User: An aspartate closes the chain of adenylate kinase from Thermoplasma acidophilum, and it lies within the site this nanobody is modelled against.

The target is: MRSVITGVAGVGKTTVLDIVSKETGIKIVNYGTLMFDLAKKRGLVENRDQMRKLSRDIQIDLQKNAATEIGRMEDVIVDTHMSIKTPFGYLPGLPEWVLREINASAFIIIEADPELILRRRQNDPTRARDEDSVESIREHQEINRAFAAAYSIFSGATVKIITNEEGKPDKAAHDIIKVIAVD

The starting nanobody is: EVQLLESGGGEVQPGGSLRLSCAASGFTVSDQLMSWYRQAPGKQREWVSTIKRRGTINYAESVKGRFTISRDNAKNTLYLQMSSLRAEDTAVYYCATFLPEGGNEDGPLRLYWGQGTLVTVKP

How do they meet?

Model: Every structure and outcome here is a model's prediction, and none comes from experiment. Numbering is sequential along each chain, not by an antibody scheme. The binder's CDR2 faces that terminal aspartate, D183, and the target's D75. Its framework residues Y37 and W47 cover target E23 to G25, while CDR3 lies against the target helix bearing H174, I177 and K178.

User: Each step alters the best binder so far, the incumbent. What does N104D in CDR3 do?

Model: It ties with the start, which remains the incumbent. N104 has no lasting target contact, and aspartate only grazes target K178, probably too little for the opposite charges to matter.

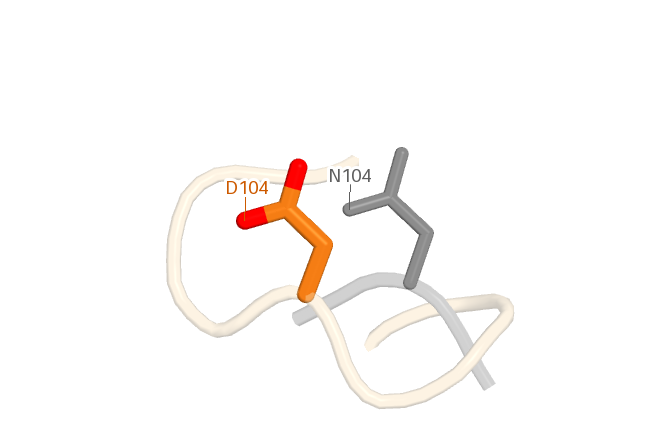
N104D, with the old side chain gray and the new one orange; target residues, blue in these close-ups, are too distant to appear. In every panel, a dashed line is a polar contact in that particular model; the text counts only contacts that most of the models share.

User: What about P100D with E105P, both in CDR3?

Model: The score is essentially unchanged, so the pair is dropped. D100 forms a salt bridge to target K178 where proline had no stable contact, and position 105 keeps its backbone hydrogen bond to that lysine. Binder R53 and R54 gain salt bridges to target D183, but other CDR2 contacts disappear, so gains and losses may cancel.

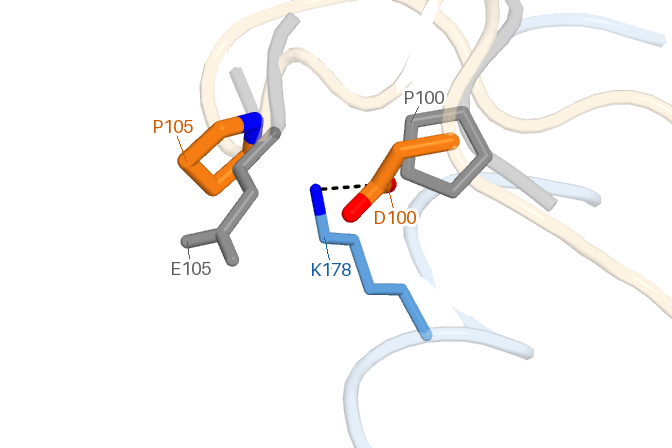
P100D and E105P with target K178.

User: And E105P with L111Q, also in CDR3?

Model: This pair is slightly superior by the score and becomes the incumbent. P105 preserves the backbone bond to target K178, and Q111 brushes target E23, whereas leucine had no regular partner. These contacts hardly explain the gain, and neither swap can be credited alone.

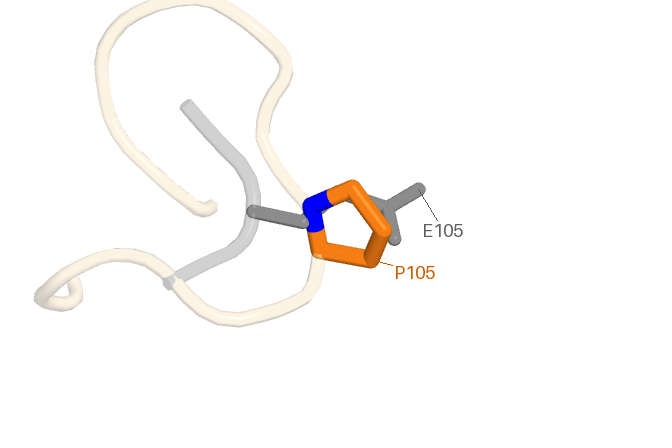
E105P, with no target residue near enough to draw.

User: How does R53L in CDR2 fare?

Model: It comes out ahead in the prediction and is kept. Arginine only skims target A181 and V182, while leucine rests against A181, and binder T56 gains contact with target D183, including a hydrogen bond from its own backbone. A nonpolar side chain plausibly suits alanine's methyl group and helps the loop settle.

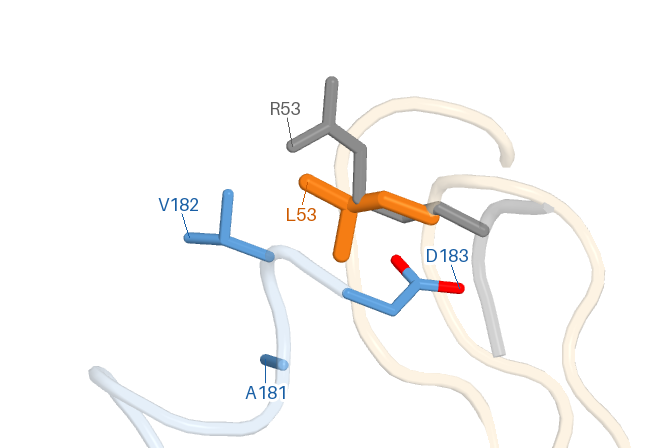
R53L with target A181, V182 and D183.

User: Suppose L53R is combined with Q111R?

Model: The result is inferior by the score, so L53 and Q111 stay. R53 exchanges leucine's contact with target A181 for contact with V182 and a hydrogen bond to its backbone. R111 gains a salt bridge and a hydrogen bond to target E23. However, binder R54 and T56 lose hydrogen bonds to target D183. Undoing R53L is a likely cost, though the effect of R111 is not isolated.

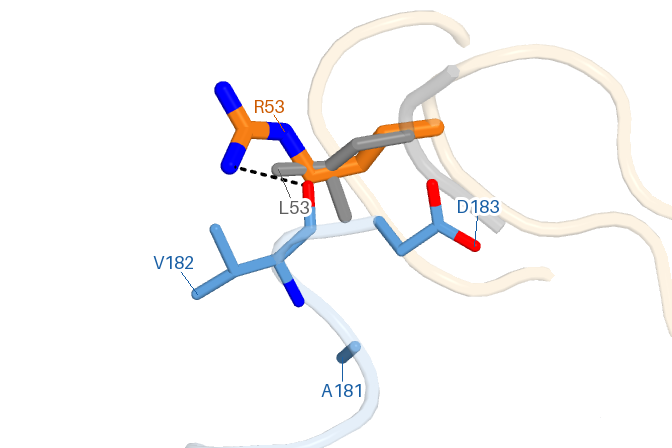
L53R with target A181, V182 and D183.

User: What happens with R54S, next along CDR2?

Model: It falls behind in the prediction and is discarded. Arginine lies against target D183 and bonds to it through the binder's backbone. Serine still touches and hydrogen-bonds that aspartate, but the backbone bond goes, as does the one from binder T56. A looser hold by the loop may be the cause.

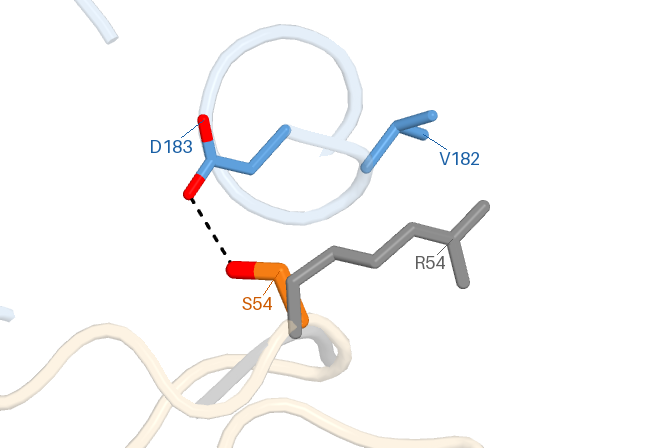
R54S with target V182 and D183.

User: And R54H?

Model: Histidine is also inferior by the score, and R54 stays. It reproduces arginine's contacts with target D183, yet binder T56 again loses its backbone bond and close fit there. The cost seems to fall on a neighbour.

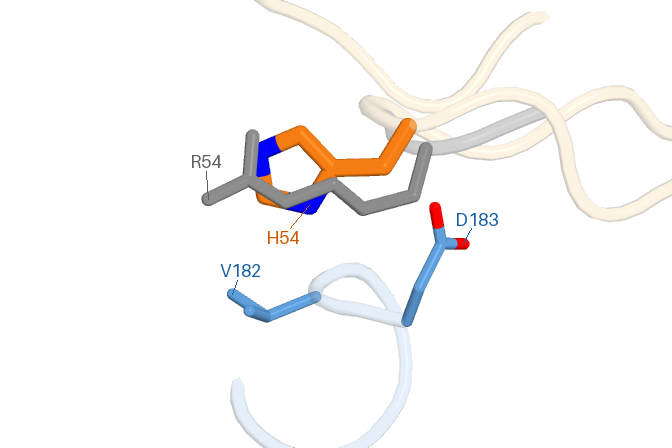
R54H beside target V182 and D183.

User: What about R54K?

Model: Lysine draws level, leaving the incumbent in place. It keeps arginine's contacts with target D183, and binder T56 retains its backbone bond despite losing some packing. Together, these swaps suggest that a long, positive side chain helps hold the loop around the target's acidic end.

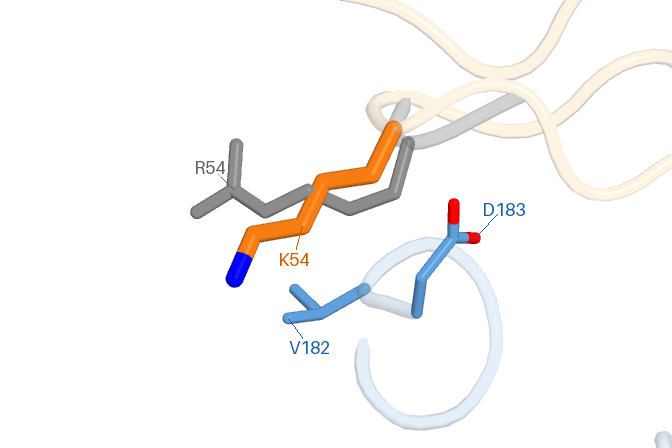
R54K near target V182 and D183.

User: How does N58S in CDR2 compare?

Model: It comes out behind and is not kept. Asparagine hydrogen-bonds to target D75, whereas serine makes no persistent contact, presumably because it is too short. Binder P105 and L109 also lose contacts with target K178.

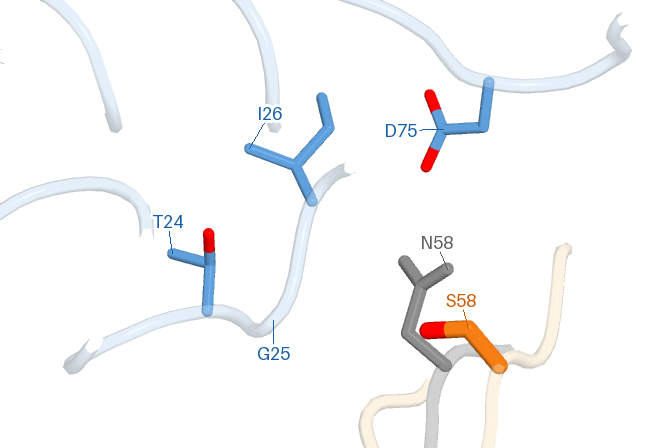
N58S with target T24, G25, I26 and D75.

User: What does F98Y do in CDR3?

Model: Tyrosine is superior by the score and joins the incumbent. The ring still sits against target H174 and I177, while plain contact with target E23 becomes a hydrogen bond, presumably through the added hydroxyl. Binder L53 also gains a backbone bond to target D183, so the benefit may not be wholly local.

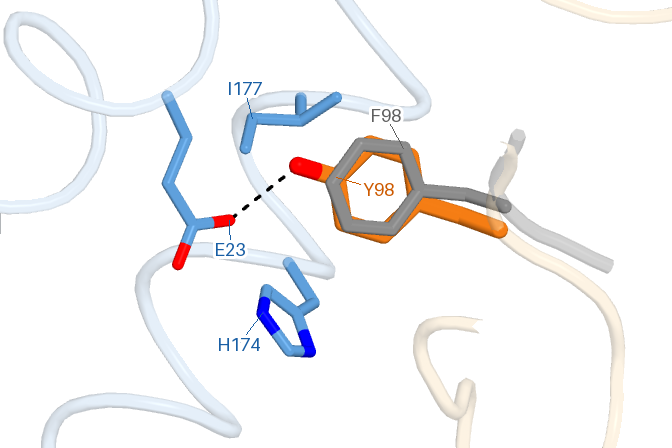
F98Y with target E23, H174 and I177.

User: And K52R together with N58Y, both in CDR2?

Model: The prediction puts this pair behind, and neither swap is retained. Like lysine, R52 forms a salt bridge with target D75 and bonds to the backbone of I180. It adds a bond to the backbone of V182, but trades packing against I180 and A181 for I26. Y58 covers target G25 and I26 and bonds to the backbone of D75, replacing asparagine's bond to that residue. The contacts do not clearly explain the loss, and neither swap can be blamed alone.

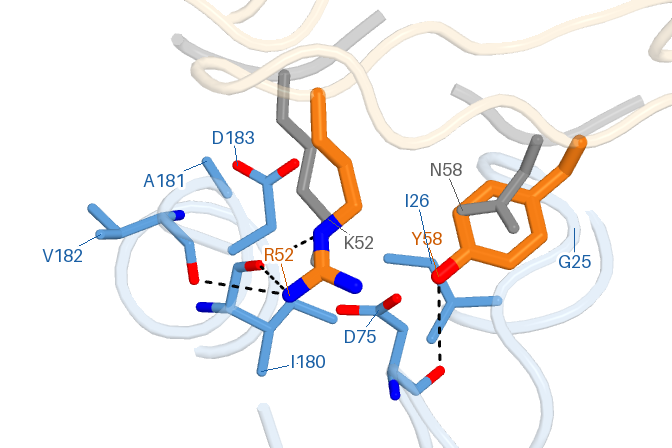
K52R and N58Y with target G25, I26, D75 and I180 to D183.

User: What comes of L53V?

Model: It scores about the same, so leucine stays. Valine keeps the contact and backbone pairing with target A181 and also touches V182, though leucine's backbone bond to D183 is lost. Either aliphatic side chain appears to suit this nonpolar spot.

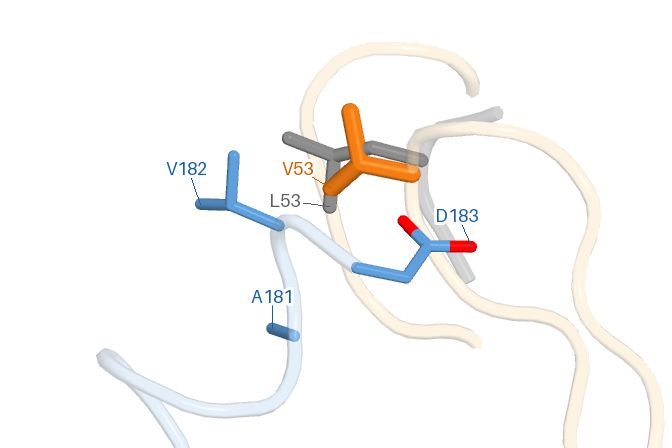
L53V with target A181, V182 and D183.

User: How about N58H?

Model: Histidine comes out ahead in the prediction, giving a new incumbent. It hydrogen-bonds to target D75 as asparagine does, and also nestles against G25, I26 and D75. Binder L33 and K52 gain contact with target T24 and D75, respectively. Its advantage may lie in adding surface while preserving the bond, which serine loses and tyrosine, in its paired swap, redirects to the backbone.

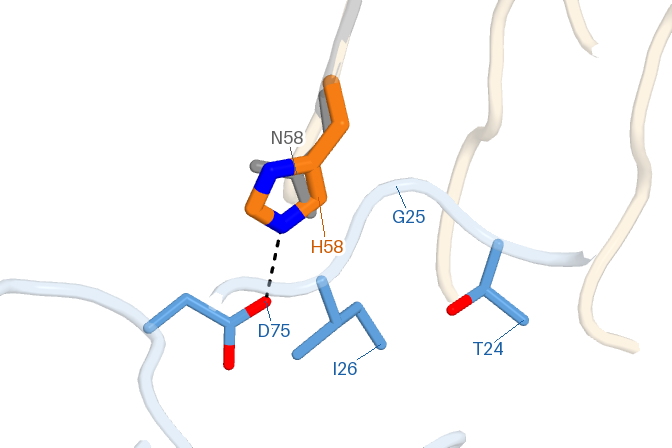
N58H with target T24, G25, I26 and D75.

User: What does Y98F do in this setting?

Model: The two are level by the score, and Y98 remains. Phenylalanine touches target E23, H174 and I177 without the hydrogen bond to E23, while binder P105 and L109 gain backbone bonds to target K178 and H174. This tempers the earlier F98Y result: the hydroxyl's value seems to depend on the surrounding design.

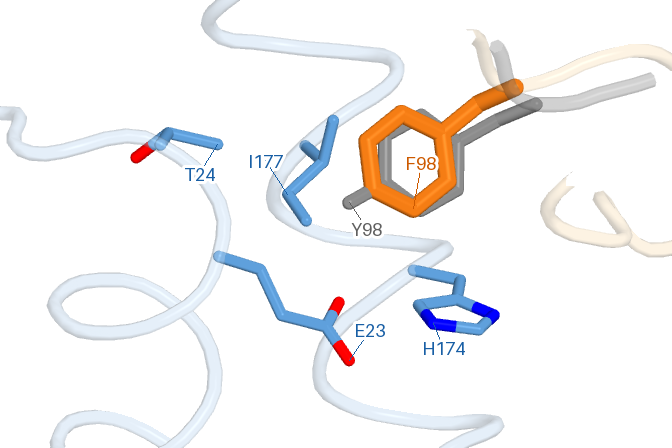
Y98F with target E23, T24, H174 and I177.

User: And K52I?

Model: It is far inferior by the score and is rejected. Lysine forms a salt bridge with target D75, bonds to the backbone of I180 and lies against A181 and D183. With isoleucine, the binder cannot be placed reliably, so there are no new contacts to interpret. A short, branched hydrocarbon offers neither charge nor a side-chain hydrogen bond, which suggests that lysine acts as an anchor.

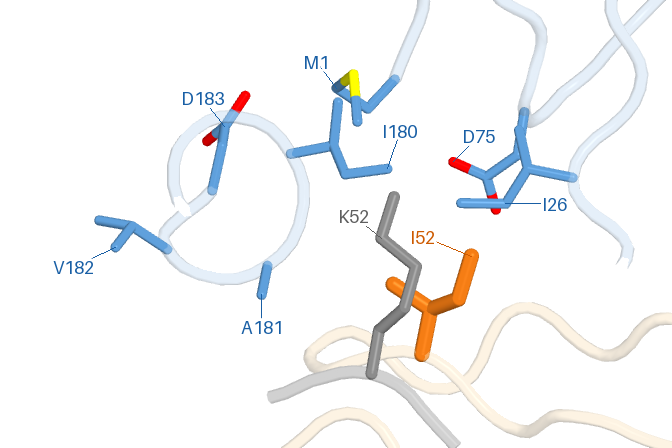
K52I with target M1, I26, D75 and I180 to D183.

User: Which design is best overall?

Model: The one carrying R53L, N58H, F98Y, E105P and L111Q. It comes out far ahead of the start in the prediction, with moderate confidence in its modelled interface.

Its sequence is: EVQLLESGGGEVQPGGSLRLSCAASGFTVSDQLMSWYRQAPGKQREWVSTIKLRGTIHYAESVKGRFTISRDNAKNTLYLQMSSLRAEDTAVYYCATYLPEGGNPDGPLRQYWGQGTLVTVKP

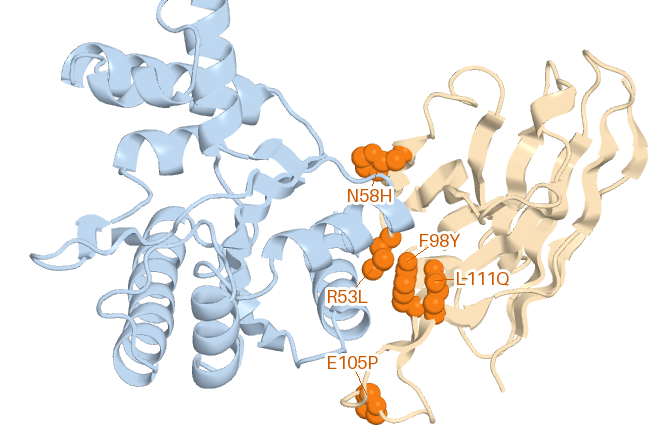
The whole final complex, with the target pale blue, the binder pale orange and side chains that differ from the start as orange spheres.

User: What does this target want from a binder?

Model: The predictions favor a CDR2 that spans target D75 and the chain's end. That means lysine at binder position 52, an aliphatic residue such as leucine or valine at 53, and arginine or lysine at 54, with the loop's backbone and T56 hydrogen-bonding to target D183. At binder position 58 they favor histidine, which bonds to target D75 while covering G25 and I26.

An aromatic ring at binder position 98 suits target H174 and I177, with a less certain benefit from tyrosine's hydroxyl. Binder L33, Y37, W47, T50 and L109 also line the interface, though no swap tests them.

The predictions argue most strongly against isoleucine at 52, and also against serine or histidine at 54, serine at 58, and the pairs K52R with N58Y and L53R with Q111R. Extra salt bridges are no guarantee of progress, particularly when CDR2 gives up hydrogen bonds to target D183.